User: The target is FliW, a flagellar assembly factor from Planococcus. What site does this 83-residue minibinder occupy on it?

Target: MKIHTEQFGELELEANRLLTFERGIPGFEEETKFVLLPADPAGDSPFFFLQSTEHAAISFFMADPFVFLPDYEVKLDDALTGQLKLEDPADAIVLVTVTPNKQIGDATANLKAPVVINNKQQLGKQIVLNNPNYQVKHPLFQQAARQV

Starting binder: SSKEFEFTLEAFERADKIVEEYDGDFSKMLEALPGIEPLFVKDLRNMLKSDNEHERLIAQFIIALSLYAYRNGMKSSFFKFKQ

Structure prediction before any mutation:
């Protein structure tokens, strides 16, 4: 399939790369078809772009949250696993949106509302977590030793 | 030979120091990154010139962290360096 992107021009991708977000993403409910583009297509990068296949300008900069928060927790309840057709929790891909800032050290990730993807079934959903410690603008770095 | 990049406060602060060294000239910082694929370099250059501030900030973030990783003999989170 051919897709148009504002950032990367025209891309030709295998149809098995297409992800369906049946109810879209909050704020973009009409966008149901996306592809996940690695930020380094040749390497093993924790960063991605979630790109609309229908609108070239709609793209989300994403990261693997476990790279910078190994203790990050997303509970996969029966409702979510049913909606995503997850047979094995290990098949779930968890990503969070990243918001860079003018200072590199001020970059944040939305840990409150991760995107969960079953790549095998080509399904995705953005969910909202109930953990009060997870914030929309969470710092994108590992914590140092505990403060006194 | 390459050390894994770690997402720590120190790494981000050192990346900001590199930005300061270049007076915020991200085009010059990108030229200091050896051995990246020419097509991806073009994409970052286009993003640096975008009318969208969010896209410009993404490119700045990638360039700064990659140059920090390169200077310290680490693997980039975004691409491999040629020798």
């Amino acid at each position: 399939m051919k897709i148009h992107t504002e950032q990367f021009g025209e891309l030709e991708l295998e149809a098995n790369r297409l992800l369906t977000f049946e109810r879209g993403i909050p704020g973009f409910e009409e966008e149901t078809k996306f592809v996940l583009l690695p930020a380094d297509p040749a390497g093993d990068s924790p960063f991605f772009f979630l790109q609309s296949t229908e609108h070239a300008a709609i793209s989300f900069f994403m990261a693997d949250p476990f790279v910078f928060l190994p203790d990050y927790e997303v509970k996969l309840d029966d409702a979510l696993t049913g909606q995503l057709k997850l047979e094995d929790p290990a098949d779930a891909i968890v990503l969070v949106t990243v918001t860079p800032n003018k200072q590199i050290g001020d970059a944040t990730a939305n840990l409150k509302a991760p995107v969960v993807i079953n790549n095998k079934q080509q399904l995705g959903k953005q969910i909202v977590l109930n953990n009060p410690n997870y914030q929309v603008k969470h710092p994108l770095f590992q914590q140092a030793a505990r403060q006194v | 030979s390459s050390k894994e990049f770690e997402f720590t406060l120190e790494a981000f602060e050192r990346a900001d120091k590199i930005v300061e060294e270049y007076d915020g000239d991200f085009s010059k910082m990108l030229e200091a990154l050896p051995g990246i694929e020419p097509l991806f370099v073009k994409d970052l250059r286009n993003m640096l010139k975008s009318d969208n501030e969010h896209e410009r900030l993404i490119a700045q973030f990638i360039i700064a962290l990659s140059l920090y990783a390169y200077r310290n003999g680490m693997k980039s989170s975004f691409f491999k360096f040629k020798q």

Model: A largely hydrophobic surface, including target strand residues F47, F49 and F61, the loop from P100 through I104, and L140 and F141. Every structure and effect on binding described here comes from computation, not experiment.

User: How would binding shift if the binder took on L to E at position 57 and I to T at position 58?

Model: It would probably weaken greatly. Both sit in binder helix 4, where L57 lies against target P100, N101 and K102, and I58 against target F49, F61 and P100. The variant cannot be placed reliably. Polar side chains plausibly suit this patch poorly, though the two effects cannot be separated.

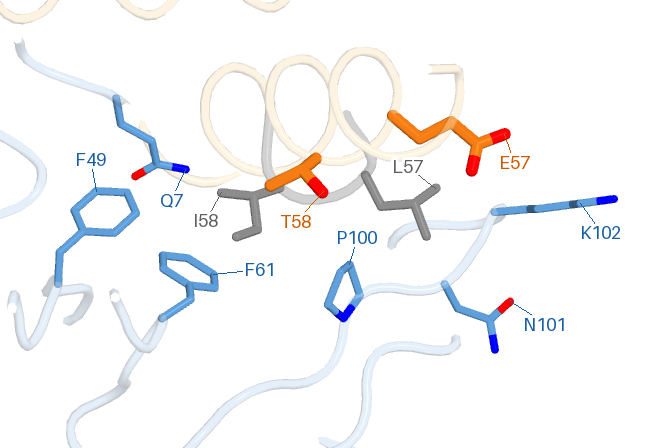
Binder L to E at position 57 and I to T at position 58, old side chains gray and new orange, with target residues including F49, F61 and P100 in blue. Each close-up shows one of several predicted models, with close polar atoms joined by dashes; some don't hold up in repeat predictions, and the text doesn't count them.

User: Imagine the starting design with D to G at position 43 and L to M at position 65. How would its affinity compare?

Model: Lower, by prediction. In helix 3, binder D43 rests on target F8, whereas glycine only grazes target Q7 and F8. Methionine keeps leucine's contact with target I104. The pose shifts, and binder S77 loses its hydrogen bond to target S45. Glycine may loosen the helix, but either substitution could be responsible.

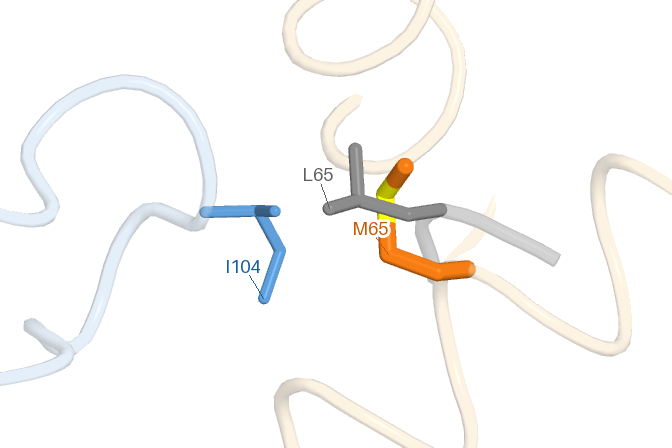
Binder L to M at position 65, beside target I104.

User: What's the effect of D to N at position 16 with I to T at position 58?

Model: Negative, and strongly so in the prediction. Binder D16, in helix 1, hydrogen-bonds to the backbone of target I104 and G105, a job neutral asparagine may do less well. No dependable pose emerges. Both designs containing T58 fare badly, which casts suspicion on it without isolating it.

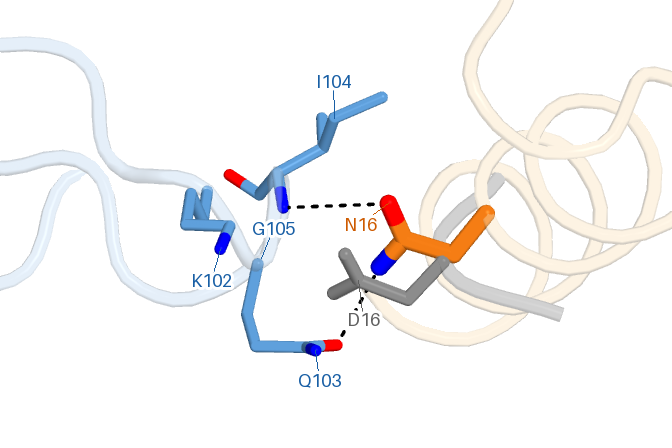
Binder D to N at position 16, with target K102 through G105.

User: Quick check on I to M at position 62: gain, loss, or wash?

Model: A predicted gain, making this the running best. Binder I62 in helix 4 has no consistent target contact, while methionine just reaches target F49. Its longer, flexible chain may fit the aromatic patch better, although so light a touch is only a partial explanation.

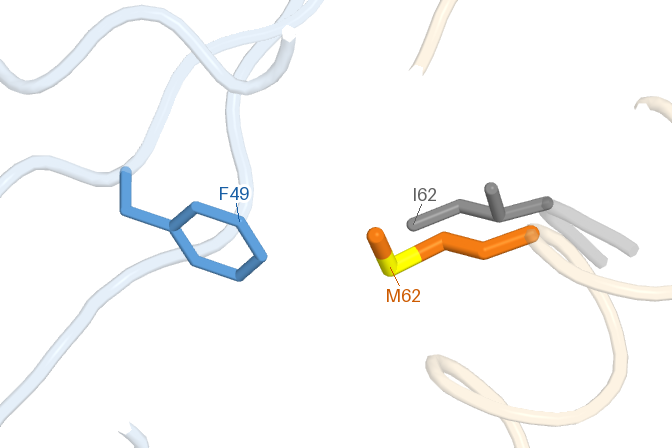
Binder I to M at position 62, near target F49.

User: Where does a design with F to N at position 7 and M to W at position 62 stand against the running best?

Model: Far behind in predicted binding. Binder F7, in a loop, nestles among target P46, F47, V67 and F68. Asparagine gives up that hydrophobic ring, and tryptophan may crowd target F49, but there is no trustworthy pose to confirm either idea.

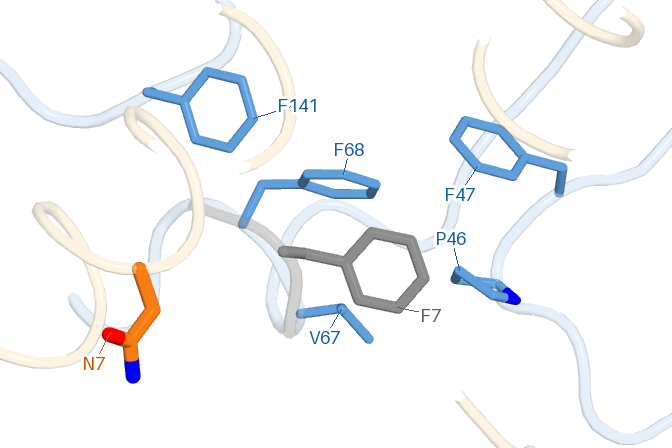
Binder F to N at position 7, laid onto the earlier pose, with target P46, F47, V67 and F68.

User: Suppose L to M at position 9 and A to M at position 15 were introduced. What would happen to binding?

Model: It would probably weaken sharply. In helix 1, binder L9 contacts target F141, and binder A15 skims target I104. There may be too little room for methionine at position 15, but the variant's placement is too uncertain to tell.

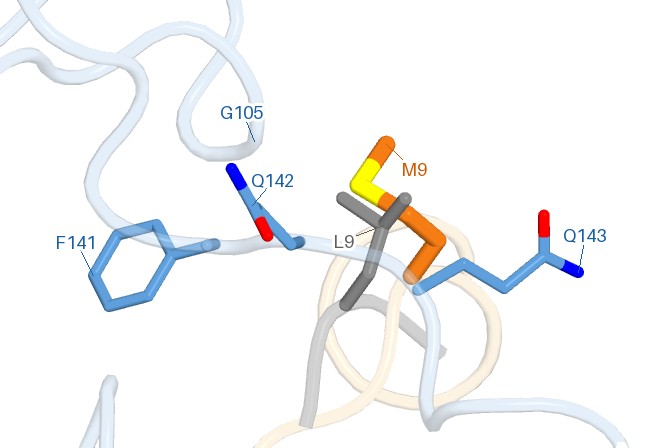
Binder L to M at position 9, with target G105, F141, Q142 and Q143.

User: How would binding shift with F to R at position 12?

Model: It would likely fall a long way. Binder F12 in helix 1 sits among target I104, G105, L140 and F141. Arginine yields no reliable pose, presumably because these nonpolar surroundings offer its charge no partner.

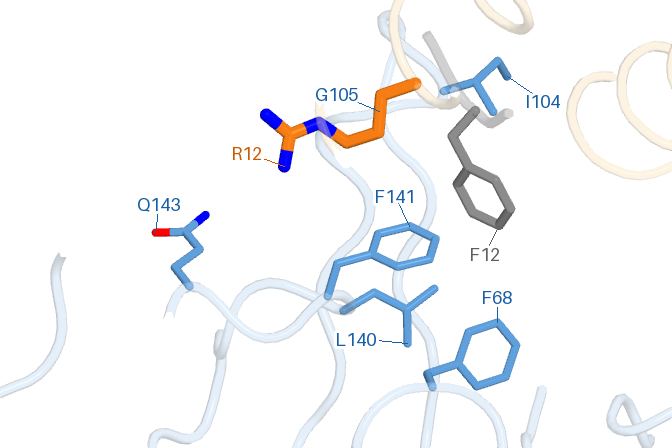
Binder F to R at position 12, laid onto the earlier pose, with target I104, G105, L140 and F141.

User: Imagine the running best with just T to L at position 8 and D to H at position 43. How would affinity compare?

Model: It is expected to be lower. Locally little changes: binder loop position 8 still brushes target F141, and histidine still meets target F8. However, the pose shifts, and binder F7 leaves target P46, F47 and V67. That loss may outweigh a new salt bridge between binder K80 and target D44.

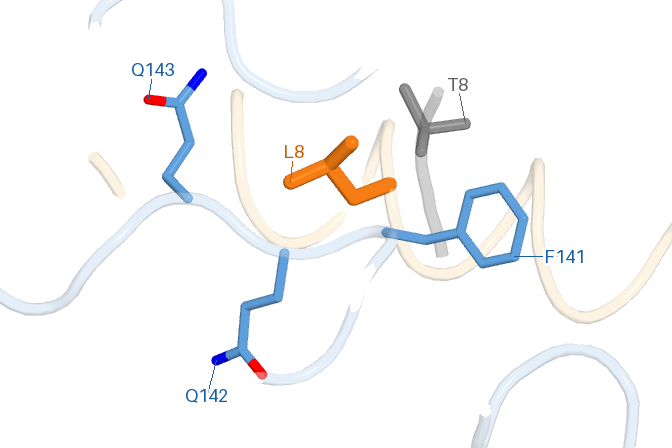
Binder T to L at position 8, the old binder laid onto the new pose, with target F141, Q142 and Q143.

User: What's the effect of F to W at position 12?

Model: Negative, by a large computed margin. Tryptophan retains contact with target I104, G105 and F141 but loses target L140, and the binder moves. The larger ring seems hard to accommodate, despite being hydrophobic.

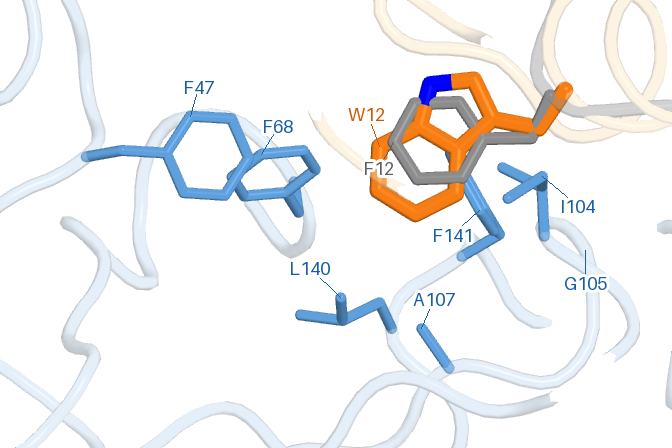
Binder F to W at position 12, with target residues including I104, L140 and F141.

User: F to L at position 12 with A to S at position 64: gain, loss, or wash?

Model: A large predicted loss. Leucine also loses target L140, while serine in helix 4 stays against target I104, placing a hydroxyl by a nonpolar side chain. Binder D16 drops its hydrogen bond to target G105, and binder F7 loses target V67. Neither substitution can be blamed alone.

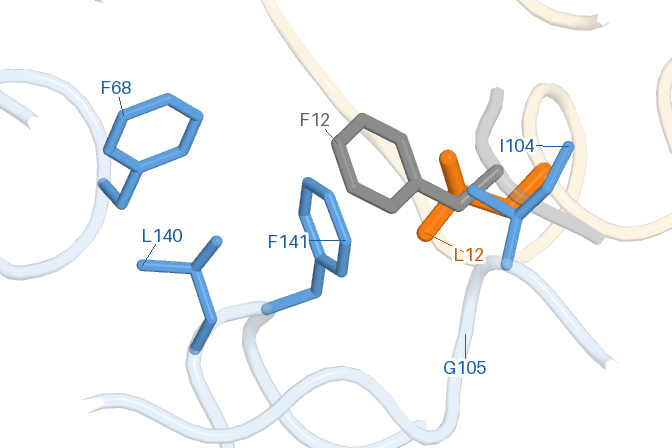
Binder F to L at position 12, with target F68, I104, G105, L140 and F141.

User: Where would E to F at position 55 with S to P at position 77 stand?

Model: Far ahead in predicted binding, so both join M62 in the running best. Binder E55 in helix 4 hydrogen-bonds to target Q7 but lies near the like charge of target E6. Phenylalanine removes that likely repulsion and lies against target E6, Q7 and S59. Proline keeps serine's backbone hydrogen bond to target S45 and its contact with target F47, perhaps while stiffening the loop. Binder F79 also gains target D40.

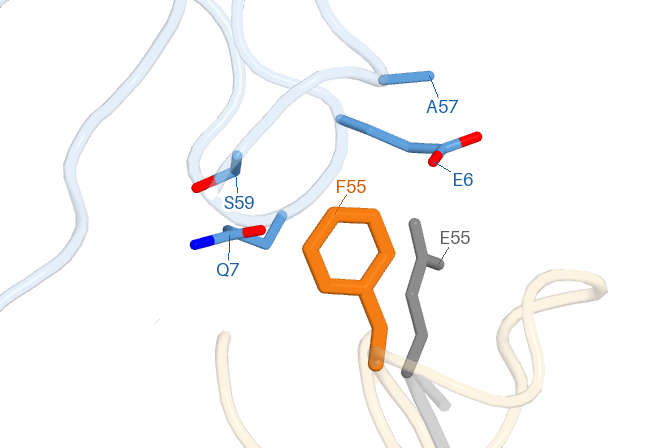
Binder E to F at position 55, with target E6, Q7, A57 and S59.

User: Suppose P to Q at position 77 were introduced. What would happen?

Model: Binding would probably weaken. Glutamine keeps the bond to target S45 but loses target F47, and binder F79 and K80 both let go of target D40. This suggests that proline helps shape the loop, at least compared with glutamine.

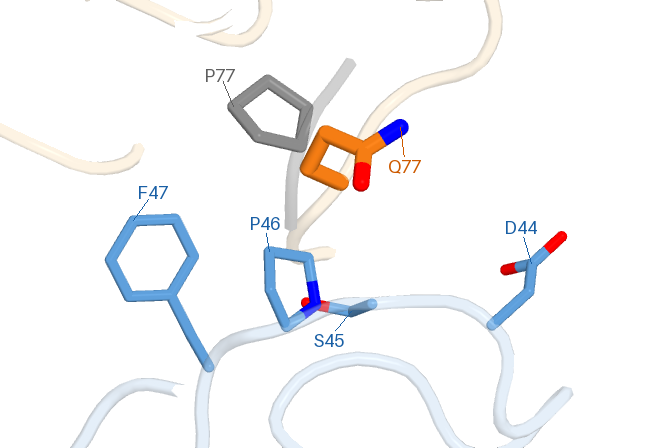
Binder P to Q at position 77, with target D44 through F47.

User: How would binding shift with T to K at position 8 and F to Q at position 12?

Model: It would likely weaken greatly. Lysine only skirts target F141 and Q142, glutamine loses target I104 and L140, and binder L9 comes off target F141. A polar amide in this hydrophobic spot is a plausible cause, though lysine may contribute.

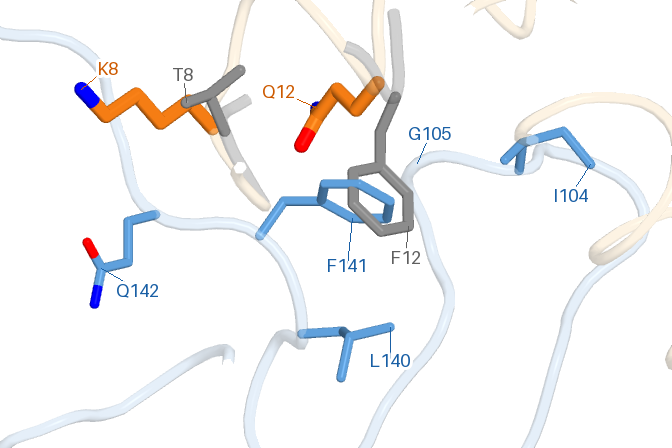
Binder T to K at position 8 and F to Q at position 12, with target I104, G105 and L140 through Q142.

User: Imagine F to A at position 12 with F to I at position 40. How would affinity compare?

Model: Higher, by prediction, and both carry into the running best. Alanine still touches target I104 and F141, while position 40 in binder helix 3 trades target P41 for target D40. Binder F7 gains target L140 and F141, and binder L9 forms a backbone hydrogen bond with target Q142. A very small residue may let its neighbours settle closer where the larger replacements do not, but isoleucine's share is unknown.

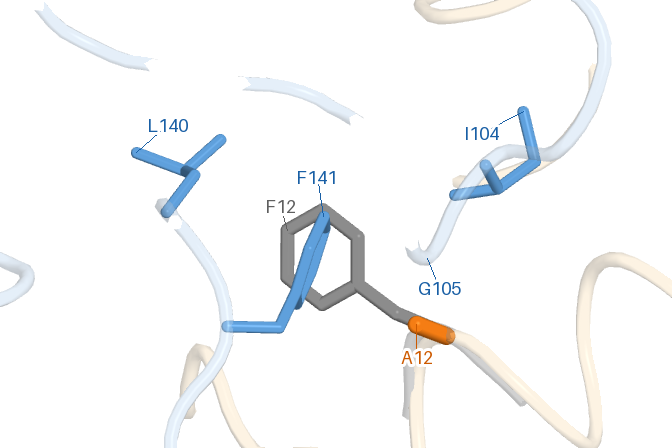
Binder F to A at position 12, with target I104, G105, L140 and F141.

User: What's the effect of F to Y at position 55 with A to W at position 64?

Model: Negative, with a large predicted drop. Tyrosine adds a hydrogen bond to the backbone of target A57 but loses target F49. Tryptophan still meets target I104, yet binder A12 and A15 lose that residue, suggesting that the added bulk pushes helix 1 aside. Either substitution may matter.

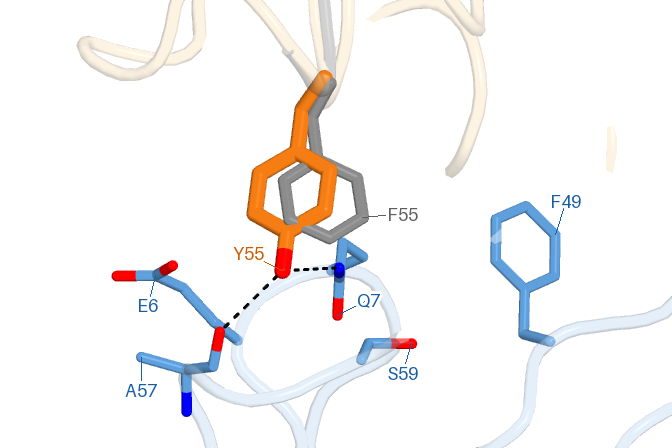
Binder F to Y at position 55, with target E6, Q7, F49, A57 and S59.

User: Quick check on F to Y at position 61 with F to R at position 78: gain, loss, or wash?

Model: A heavy computed loss. Binder F61 in helix 4 is surrounded by target F61, P100, I104, A107, L140 and F141. Tyrosine hydrogen-bonds to the backbone of target N101 but loses target F61, L140 and F141 as the pose shifts. Arginine gives up binder F78's contact with target F47 and backbone bond to target S45. Both appear to sacrifice useful hydrophobic packing.

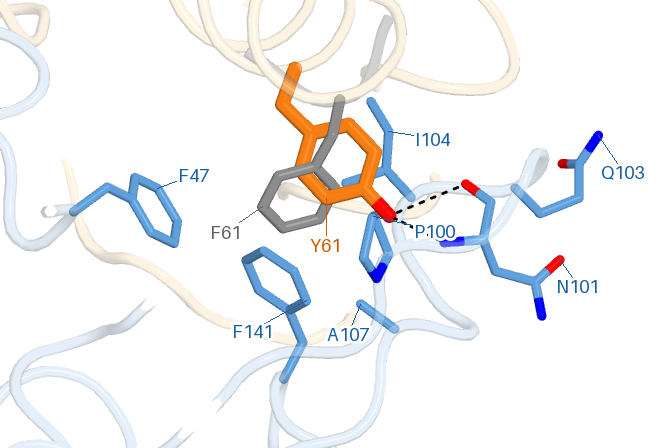
Binder F to Y at position 61, with target residues including P100, N101, I104 and A107.

User: Where does S to Y at position 50 with F to Y at position 78 stand?

Model: Far behind the running best, as modelled. Binder loop residue S50 hydrogen-bonds to target Q7, whereas tyrosine leans on target E6. Binder Y78 preserves the contacts with target S45 and F47. Elsewhere, binder I40 loses target D40 and binder M62 loses target F61. These modest changes do not fully explain so large a drop.

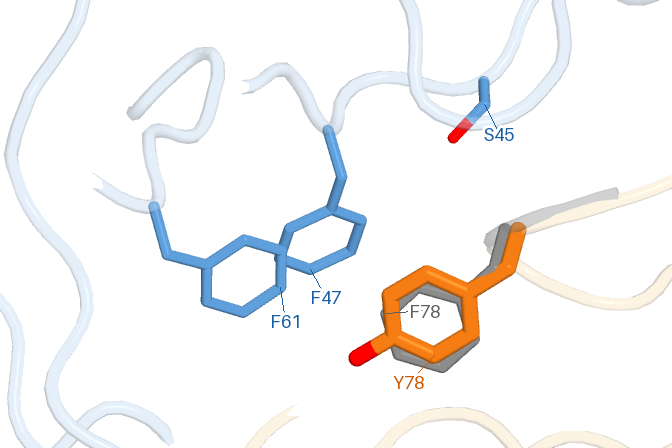
Binder F to Y at position 78, with target S45, F47 and F61.

User: Which design is best overall, and what does this target want from a binder?

Model: The best carries A12, I40, F55, M62 and P77. It is predicted to bind far better than the start, with a confidently modelled interface.

Final binder: SSKEFEFTLEAAERADKIVEEYDGDFSKMLEALPGIEPLIVKDLRNMLKSDNEHFRLIAQFMIALSLYAYRNGMKSPFFKFKQ

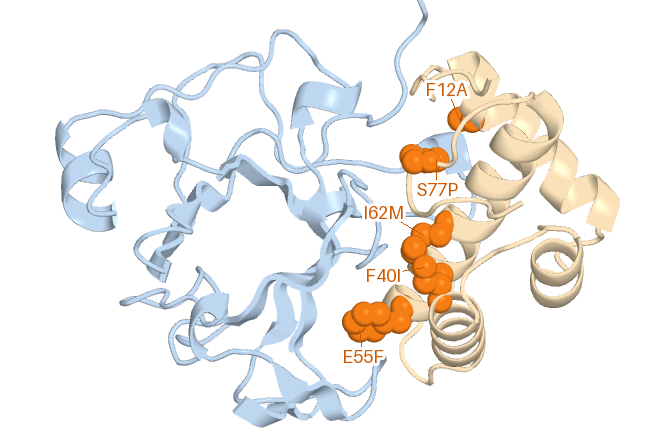
The final complex, target pale blue and binder pale orange, with side chains that differ from the start as orange spheres.

The predictions favor a hydrophobic centre, with binder I58, F61 and M62 covering the target's aromatic strands and P100, and binder F7 and L9 gathering around target F141. Beside target I104, they favor alanines at binder positions 12, 15 and 64, with binder D16 bonding to the target backbone. At the edges, they favor binder F55 and S50 by target Q7, and binder P77 and F78 along target S45 and F47.

They disfavor arginine or tryptophan at binder position 12 and glutamine at 77. Less certainly, since these substitutions come in pairs, they argue against negative charge near target E6, extra bulk near target I104, and polar groups in the hydrophobic centre, even when those add a hydrogen bond.